# Editing a nanobody against a Rhodobacterales carrier domain-containing protein

## The starting design

The starting design was a 125-residue nanobody (VHH) directed at a carrier domain-containing protein from Rhodobacterales. All structures and binding effects described here were computed, not measured.

Target sequence: MTPDNRIAELKKQTAEMLEISESDLEKVNMSDITGYDSMGKINVSLIIEELFEYEIDFDTLDSAEKFSDICNIIVAKG

Starting nanobody: QVQLQESGGGLVQAGGSLRLSCAASGRSISRYAMGWFRQAPGKEREFVATIFRRPGSAYYTDSVKGRFTISRDNAKNTVYLQMNSLKPDDTAVYYCAAFRGLGPRSSSGEPYVYWGQGTQVTVSS

Predicted complex (target, then binder):
């Protein structure tokens, strides 16, 4: 799977888990998403690990304001 | 489906130690991130610690860093929370949780988090 396909899958899976649209996931601050609490962050971390074989921690997730910031962190590592 | 059963709670004096266990059945915990949460009377449930599938990957809420250690034993299908230097503020029901992430291909409709029933920890001053 190409890196672009894995980012697209991350967006799809994250939106499904947080119960919001992919469009909203792209637009809103992560802190405004009800499901993006500590439990949501743990699940997002697992999705990232499963798709990219990359471990992201809570401090890194807390630093990201937008979903695109998370994606940029992943791309910078890879 | 995974089922979780906590044990090891009890009454302990401030400064003491307890070790909580969370025995899992139904599925191997090797596929899950595992966590501990706690709920004190009149408060919302709060995150305590999580351990991911990869070795050495554990995270803690600030108030327990340096005092609590989460660990897993995949062979025993069990997660532990070693609690040292306990304070009265640690008094709560402690819940074990399993986080599925993507999950198996046939997991449509499966919850993203599985919970245990909880174990009471009481720290007296």

Numbering is sequential along each chain rather than by an antibody scheme. The nanobody lay against the target's helical stretch from Ser38 to Leu51. Its framework residues Phe37 and Trp115 met target Met39, and Phe47 met target Ser38, Ile42 and Phe58. CDR2 covered target Ile42 and Leu46, with Arg53 and Arg54 forming salt bridges at the acidic Glu49/Glu50 pair. CDR3 crossed target Asn43 and reached Gln13 and Met17.

Each candidate was built on, and compared with, the best design so far, termed the incumbent. Edited residues always belong to the nanobody.

## Arg54→His, Tyr59→Arg and Phe99→Ser

Three residues changed together: Arg54, salt-bridged to target Glu49; Tyr59, hydrogen-bonded to target Glu55 and resting against Asp57 and Phe58; and Phe99, covering target Met39, Ile42 and Asn43. Judged against the incumbent, the edits conferred greatly diminished predicted binding. The candidate could not be placed reliably. Removing a salt bridge and two aromatic rings may have been too much at once.

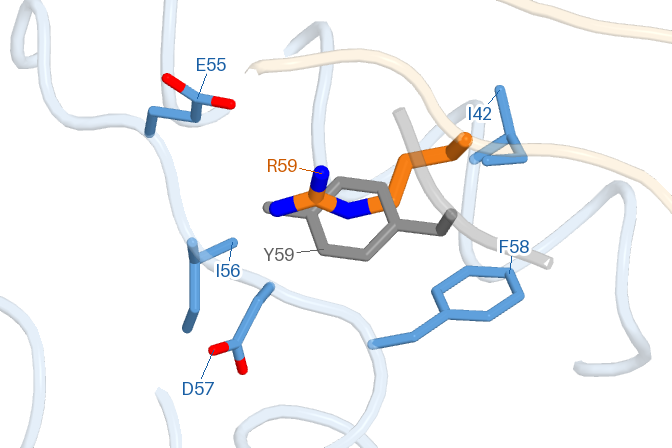
Tyr59→Arg near target Glu55, Asp57 and Phe58, with the old side chain gray, the new one orange and target residues blue. Each close-up shows one of several predicted models, with close polar atoms joined by dashes; the text follows the consensus of the predictions, so the two can differ.

## Ser57→Thr, Phe99→Leu and Tyr112→Glu

These edits replaced Phe99 along with Ser57, hydrogen-bonded to target Glu55, and Tyr112, which lay against target Met17 and Asn43 and bonded to the latter through its backbone. They likely made the nanobody a much looser binder in the model. No dependable pose emerged, and no single edit could be blamed.

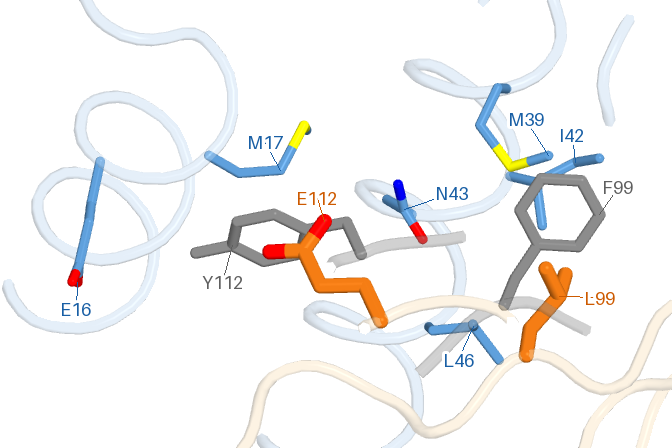
Phe99→Leu and Tyr112→Glu near target Met17, Met39, Ile42 and Asn43.

## Phe99→Met

Methionine alone replaced the CDR3 ring covering target Met39, Ile42 and Asn43. Relative to the incumbent, this made the predicted interaction weaker. Met99 kept the first two contacts but not Asn43. Nanobody Gly101 also lost its hydrogen bond to target Asn43, and Thr50 and Phe52 left target Ile42. A flexible chain probably supported this region less well than a rigid ring.

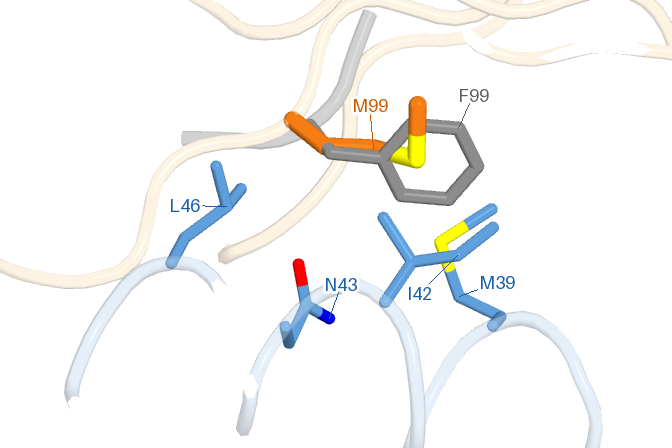
Phe99→Met beside target Met39, Ile42 and Asn43.

## Gly101→Phe

Phenylalanine replaced CDR3 Gly101, whose backbone hydrogen-bonded to target Asn43. As a result, predicted affinity was lost. The ring reached target Leu46 and Glu50, but the hydrogen bond disappeared, as did Phe99's contact with target Asn43 and Leu102's contact with target Gln13 and bond to Glu50. In this loop, the added bulk apparently displaced more than it contributed.

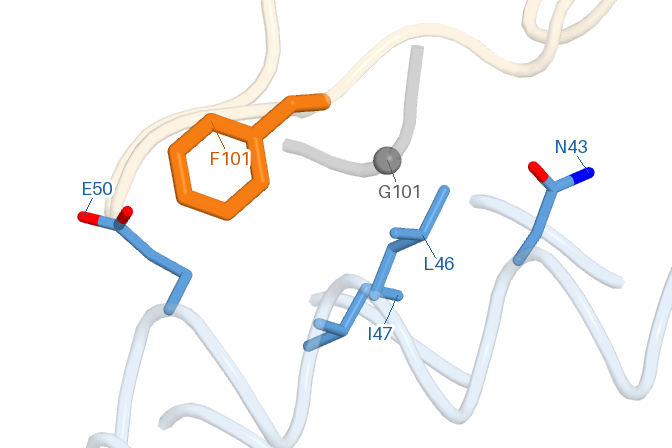
Gly101→Phe near target Asn43, Leu46, Ile47 and Glu50.

## Ala33→Gly, Gly103→Tyr and Tyr112→Asp

The edits affected CDR1 Ala33, against target Leu46; Gly103, grazing target Glu50; and Tyr112, against target Met17 and Asn43. Predicted binding was worse than the incumbent's. Gly33 and Asp112 only brushed their former partners, and Tyr103 found no lasting one. New CDR2 contacts evidently did not offset the loosening around target Ile42 and Asn43.

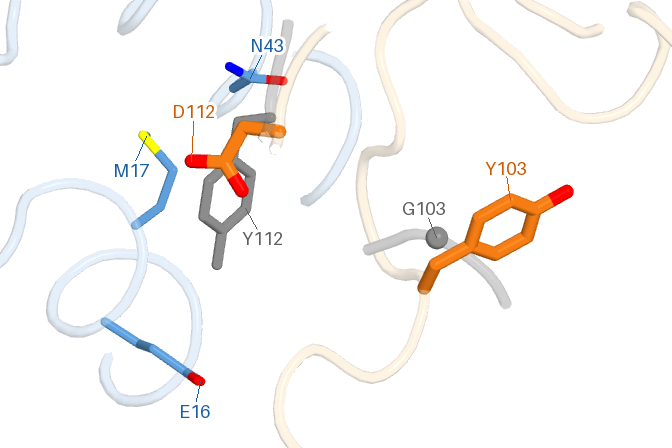
Tyr112→Asp and Gly103→Tyr, with target Glu16, Met17 and Asn43.

## Pro111→Ile

Isoleucine replaced CDR3 Pro111, which had no persistent target contact. Judged against the incumbent, it conferred diminished predicted binding. The pose was uncertain, so contacts offered no explanation. Proline restricts the backbone and may have helped position neighboring Tyr112.

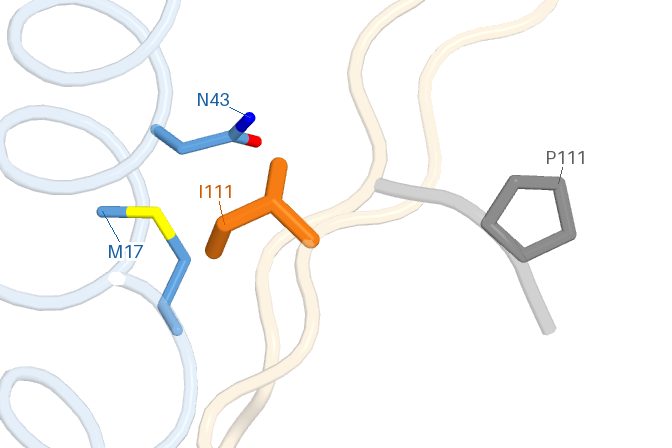
Pro111→Ile, overlaid on the incumbent's pose, with target Met17 and Asn43.

## Thr50→Gln

Glutamine replaced CDR2 Thr50, which sat against target Ile42 and Phe58. In the model, this likely made the nanobody a looser binder. Gln50 retained only Ile42. Nanobody Tyr59 also left target Phe58, while Phe52 traded target Ile42 for Glu49 and Glu55. The longer polar side chain seemingly fitted this hydrophobic spot poorly.

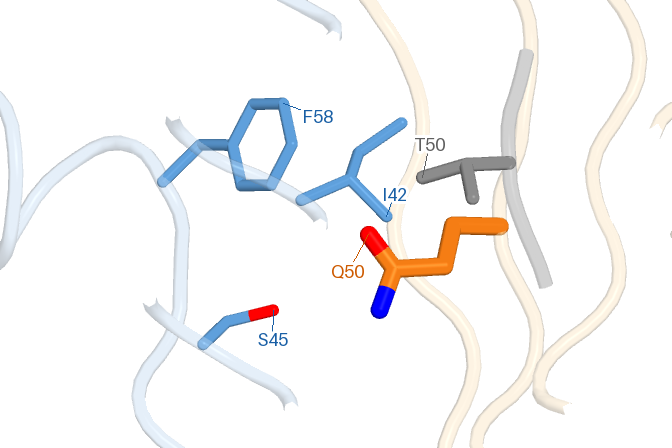
Thr50→Gln near target Ile42, Ser45 and Phe58.

## Tyr112→Glu

Glutamate alone replaced the tyrosine lying against target Met17 and Asn43. Relative to the incumbent, the predicted interaction was weaker. Glu112 scarcely reached either residue, and the backbone hydrogen bond was gone. A carboxylate is probably a poor cover for methionine, especially near the target's acidic Glu16.

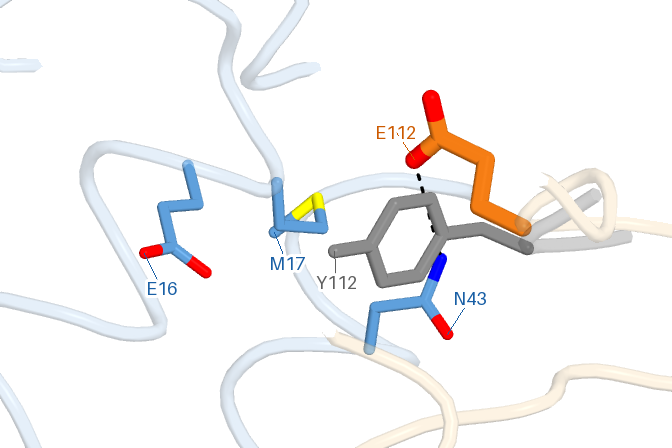
Tyr112→Glu beside target Glu16, Met17 and Asn43.

## Phe99→Arg

Arginine replaced the ring over target Met39, Ile42 and Asn43. As a result, much predicted affinity was lost. No trustworthy arrangement was found. Although the target has many acidic residues, this patch is uncharged and largely hydrophobic, so burying a charge there was probably costly.

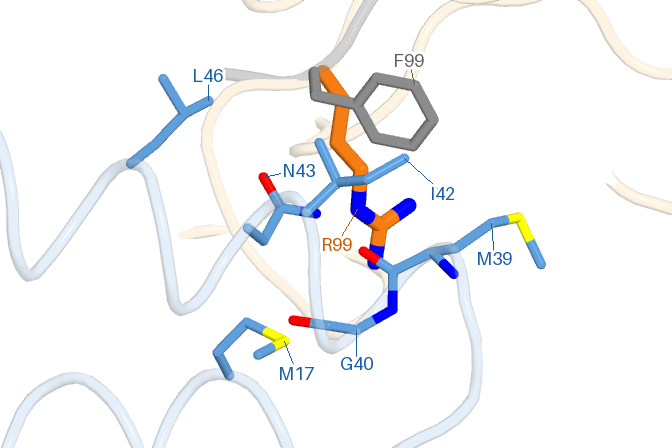
Phe99→Arg, overlaid on the incumbent's pose, with target Met39, Ile42 and Asn43.

## Phe99→Met, Leu102→Ile and Pro104→Leu

Alongside Phe99, these edits replaced Pro104, which had no stable partner, and Leu102, which touched target Gln13, Ile47, Glu50 and Leu51 and bonded to Glu50 through its backbone. Predicted binding was worse than the incumbent's. Leu104 reached target Met1 and Leu51, but Ile102 only skimmed target Gln13 and Ile47, and Met99, Gly101 and Tyr112 lost their links to target Asn43. The peripheral gain apparently could not repay these losses.

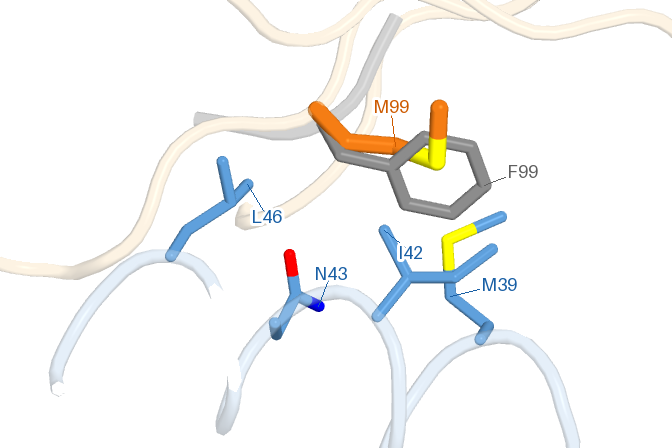
Phe99→Met with target Met39, Ile42, Asn43 and Leu46.

## Thr50→Tyr, Phe52→Thr and Arg100→Met

Thr50 had touched target Ile42 and Phe58, Phe52 had covered target Ile42, Ser45 and Leu46, and Arg100 had only grazed target Asn43, Leu46 and Glu50. Judged against the incumbent, their replacement conferred diminished predicted binding. Tyr50 kept only Ile42, Thr52 hydrogen-bonded to target Glu55 instead, and Met100 made no steady contact. Arg53's salt bridge to target Glu50 also broke. Reduced hydrophobic coverage may have contributed.

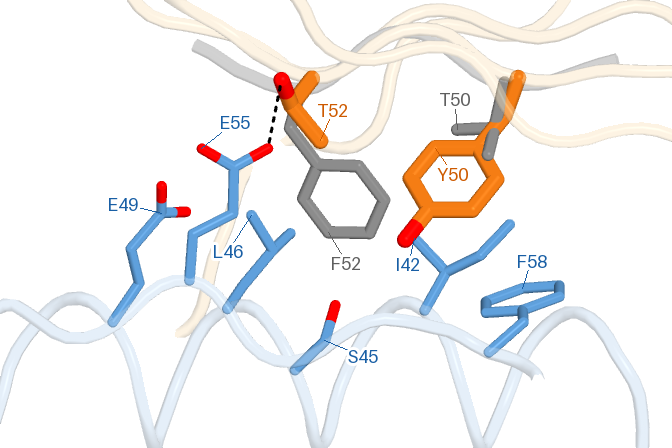
Phe52→Thr and Thr50→Tyr near target Ile42, Leu46, Glu55 and Phe58.

## Gly101→Leu

Leucine replaced the glycine hydrogen-bonded to target Asn43. In the model, this likely made the nanobody a looser binder. Leu101 merely brushed target Glu50, while neighboring Leu102 lost target Gln13, Leu51 and its bond to Glu50. The side chain seemingly disturbed the loop without gaining a foothold.

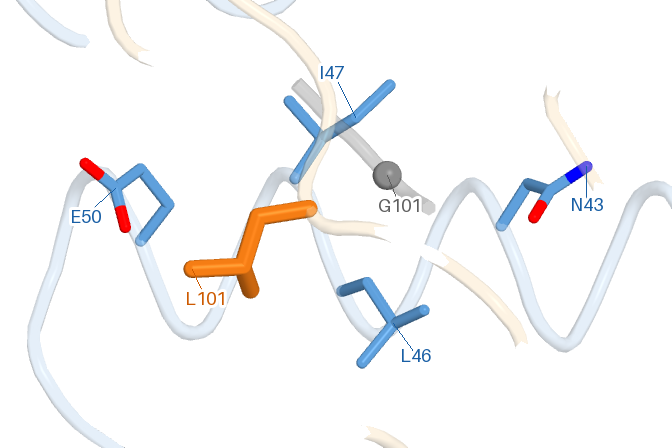
Gly101→Leu near target Asn43, Leu46, Ile47 and Glu50.

## Phe99→Val, Gly101→Arg and Tyr112→Ile

These edits replaced CDR3 residues that all met target Asn43, including the rings against target Met39 and Met17. Relative to the incumbent, they made the predicted interaction weaker. The pose was unreliable, leaving their separate effects unknown.

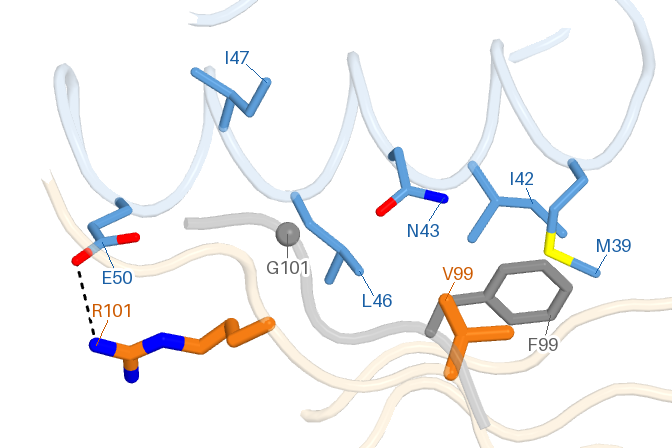
Phe99→Val and Gly101→Arg near target Met39, Asn43 and Glu50.

## Leu102→Tyr

Tyrosine replaced the leucine touching target Gln13, Ile47, Glu50 and Leu51. Predicted affinity was neither appreciably gained nor lost, and the incumbent stayed. Tyr102 kept Gln13 and Ile47, while nanobody Tyr112 lost its hold on target Asn43. The contacts did not explain the tie, though the larger ring may have compensated.

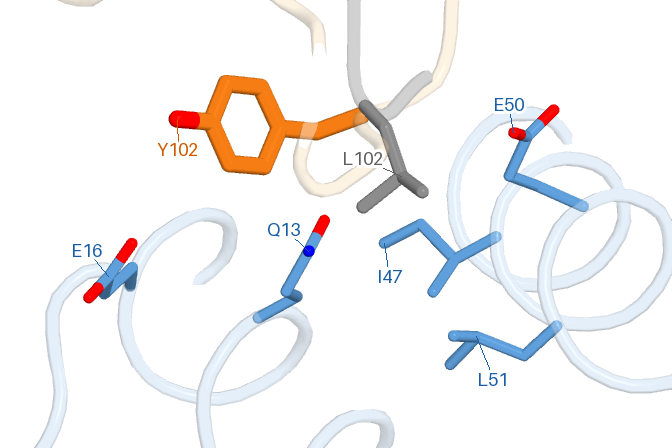
Leu102→Tyr near target Gln13, Ile47, Glu50 and Leu51.

## Phe52→Met

Methionine replaced the CDR2 ring covering target Ile42, Ser45 and Leu46. Predicted binding was better than the incumbent's, and the edit was carried forward. Met52 kept Ser45 and Leu46 but not Ile42, and nanobody Phe47 left target Phe58. The shorter contact list did not explain the gain; perhaps a flexible hydrophobic chain settled more comfortably against the helix.

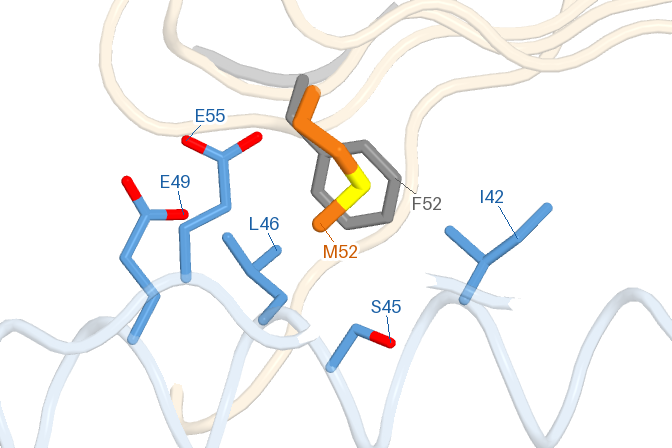
Phe52→Met beside target Ile42, Ser45 and Leu46.

## Gly103→Leu

On the Met52 incumbent, leucine replaced the glycine grazing target Glu50. Judged against that design, it conferred diminished predicted binding. Leu103 found no consistent partner, and Tyr112 lost its backbone bond to target Asn43. This loop arrangement apparently did not present the leucine to the target.

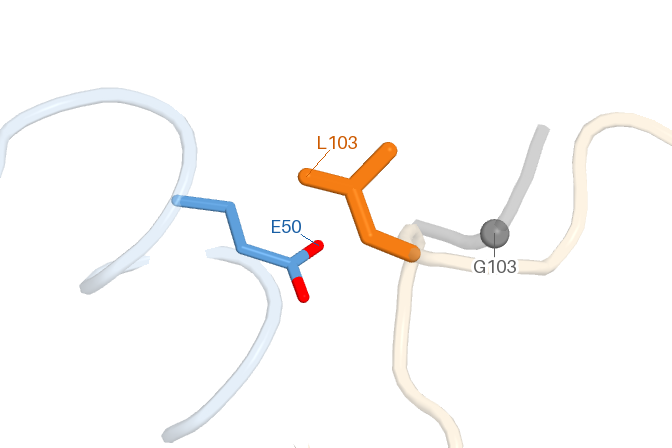
Gly103→Leu with target Glu50.

## Gly101→Phe, Gly103→Leu and Ser108→Pro

The edits replaced Gly101, bonded to target Asn43; Gly103, grazing target Glu50; and Ser108, which had no regular partner. In the model, they likely made the nanobody a tighter binder, and all three were carried forward.

Phe101 lay against target Gln13, Leu46, Ile47 and Glu50. Leu103 reached target Glu9, Gln13, Glu50 and Leu51, bonding to Glu50 through its backbone, while Pro108 stayed off the target. Together, Phe101 and Leu103 covered the site formerly held by Leu102. This seemingly outweighed losing the Gly101 bond, Arg53's salt bridge to target Glu50, and the contacts of Met52 with target Ser45 and Phe99 with target Asn43.

Each glycine edit had lowered predicted binding alone, although Gly101→Phe was tested before Met52 was present. The loop may have rearranged cooperatively, perhaps helped by proline, but no single edit could be credited.

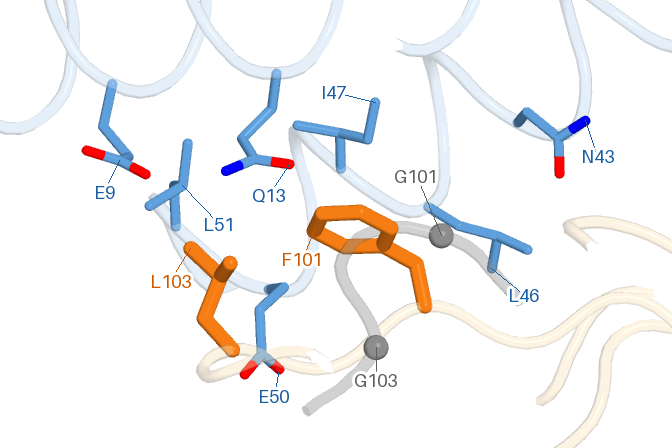
Gly101→Phe and Gly103→Leu near target Glu9, Gln13, Ile47, Glu50 and Leu51.

## Ala33→Glu, Phe101→Leu and Tyr112→Phe

Ala33 had touched target Leu46, Phe101 had covered target Gln13, Leu46, Ile47 and Glu50, and Tyr112 had met target Met17 and Asn43. Relative to the incumbent, their replacement made the predicted interaction far weaker. No credible pose remained. A charge beside target Leu46 and the loss of the ring at 101 were plausible causes, though neither was isolated.

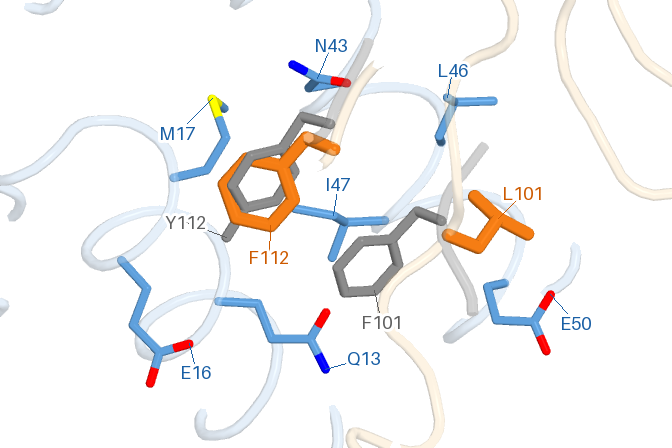
Phe101→Leu and Tyr112→Phe near target Met17, Asn43, Leu46 and Ile47.

## The final design and what the target wants

The best design carried Phe52→Met, Gly101→Phe, Gly103→Leu and Ser108→Pro. Its predicted binding was far better than that of the start, with moderate confidence in the modelled interface.

Final nanobody: QVQLQESGGGLVQAGGSLRLSCAASGRSISRYAMGWFRQAPGKEREFVATIMRRPGSAYYTDSVKGRFTISRDNAKNTVYLQMNSLKPDDTAVYYCAAFRFLLPRSSPGEPYVYWGQGTQVTVSS

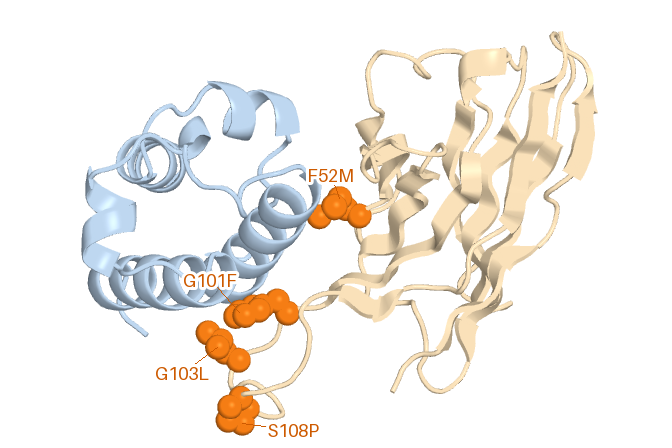
The final complex, with the target pale blue, the nanobody pale orange and side chains differing from the start as orange spheres.

The predictions favored hydrophobic coverage of the target's helical face. Nanobody Phe99, flanked by framework Phe37 and Trp115, covered target Met39, and Tyr112 met target Met17; no candidate replacing either CDR3 ring improved. Compact Thr50 suited target Ile42 and Phe58, and flexible Met52 suited target Leu46. Phe101 and Leu103, introduced together with Pro108, occupied the patch around target Gln13, Ile47 and Leu51.

Polar residues served the acidic rim in the final model: nanobody Arg53 paired with target Glu49, and Arg54 and Ser57 with target Glu55, although none was tested alone.

The predictions disfavored positive charge at nanobody position 99, negative charge at 112, a longer polar side chain at 50, replacing Pro111 with isoleucine, and adding bulk at 101 or 103 in isolation.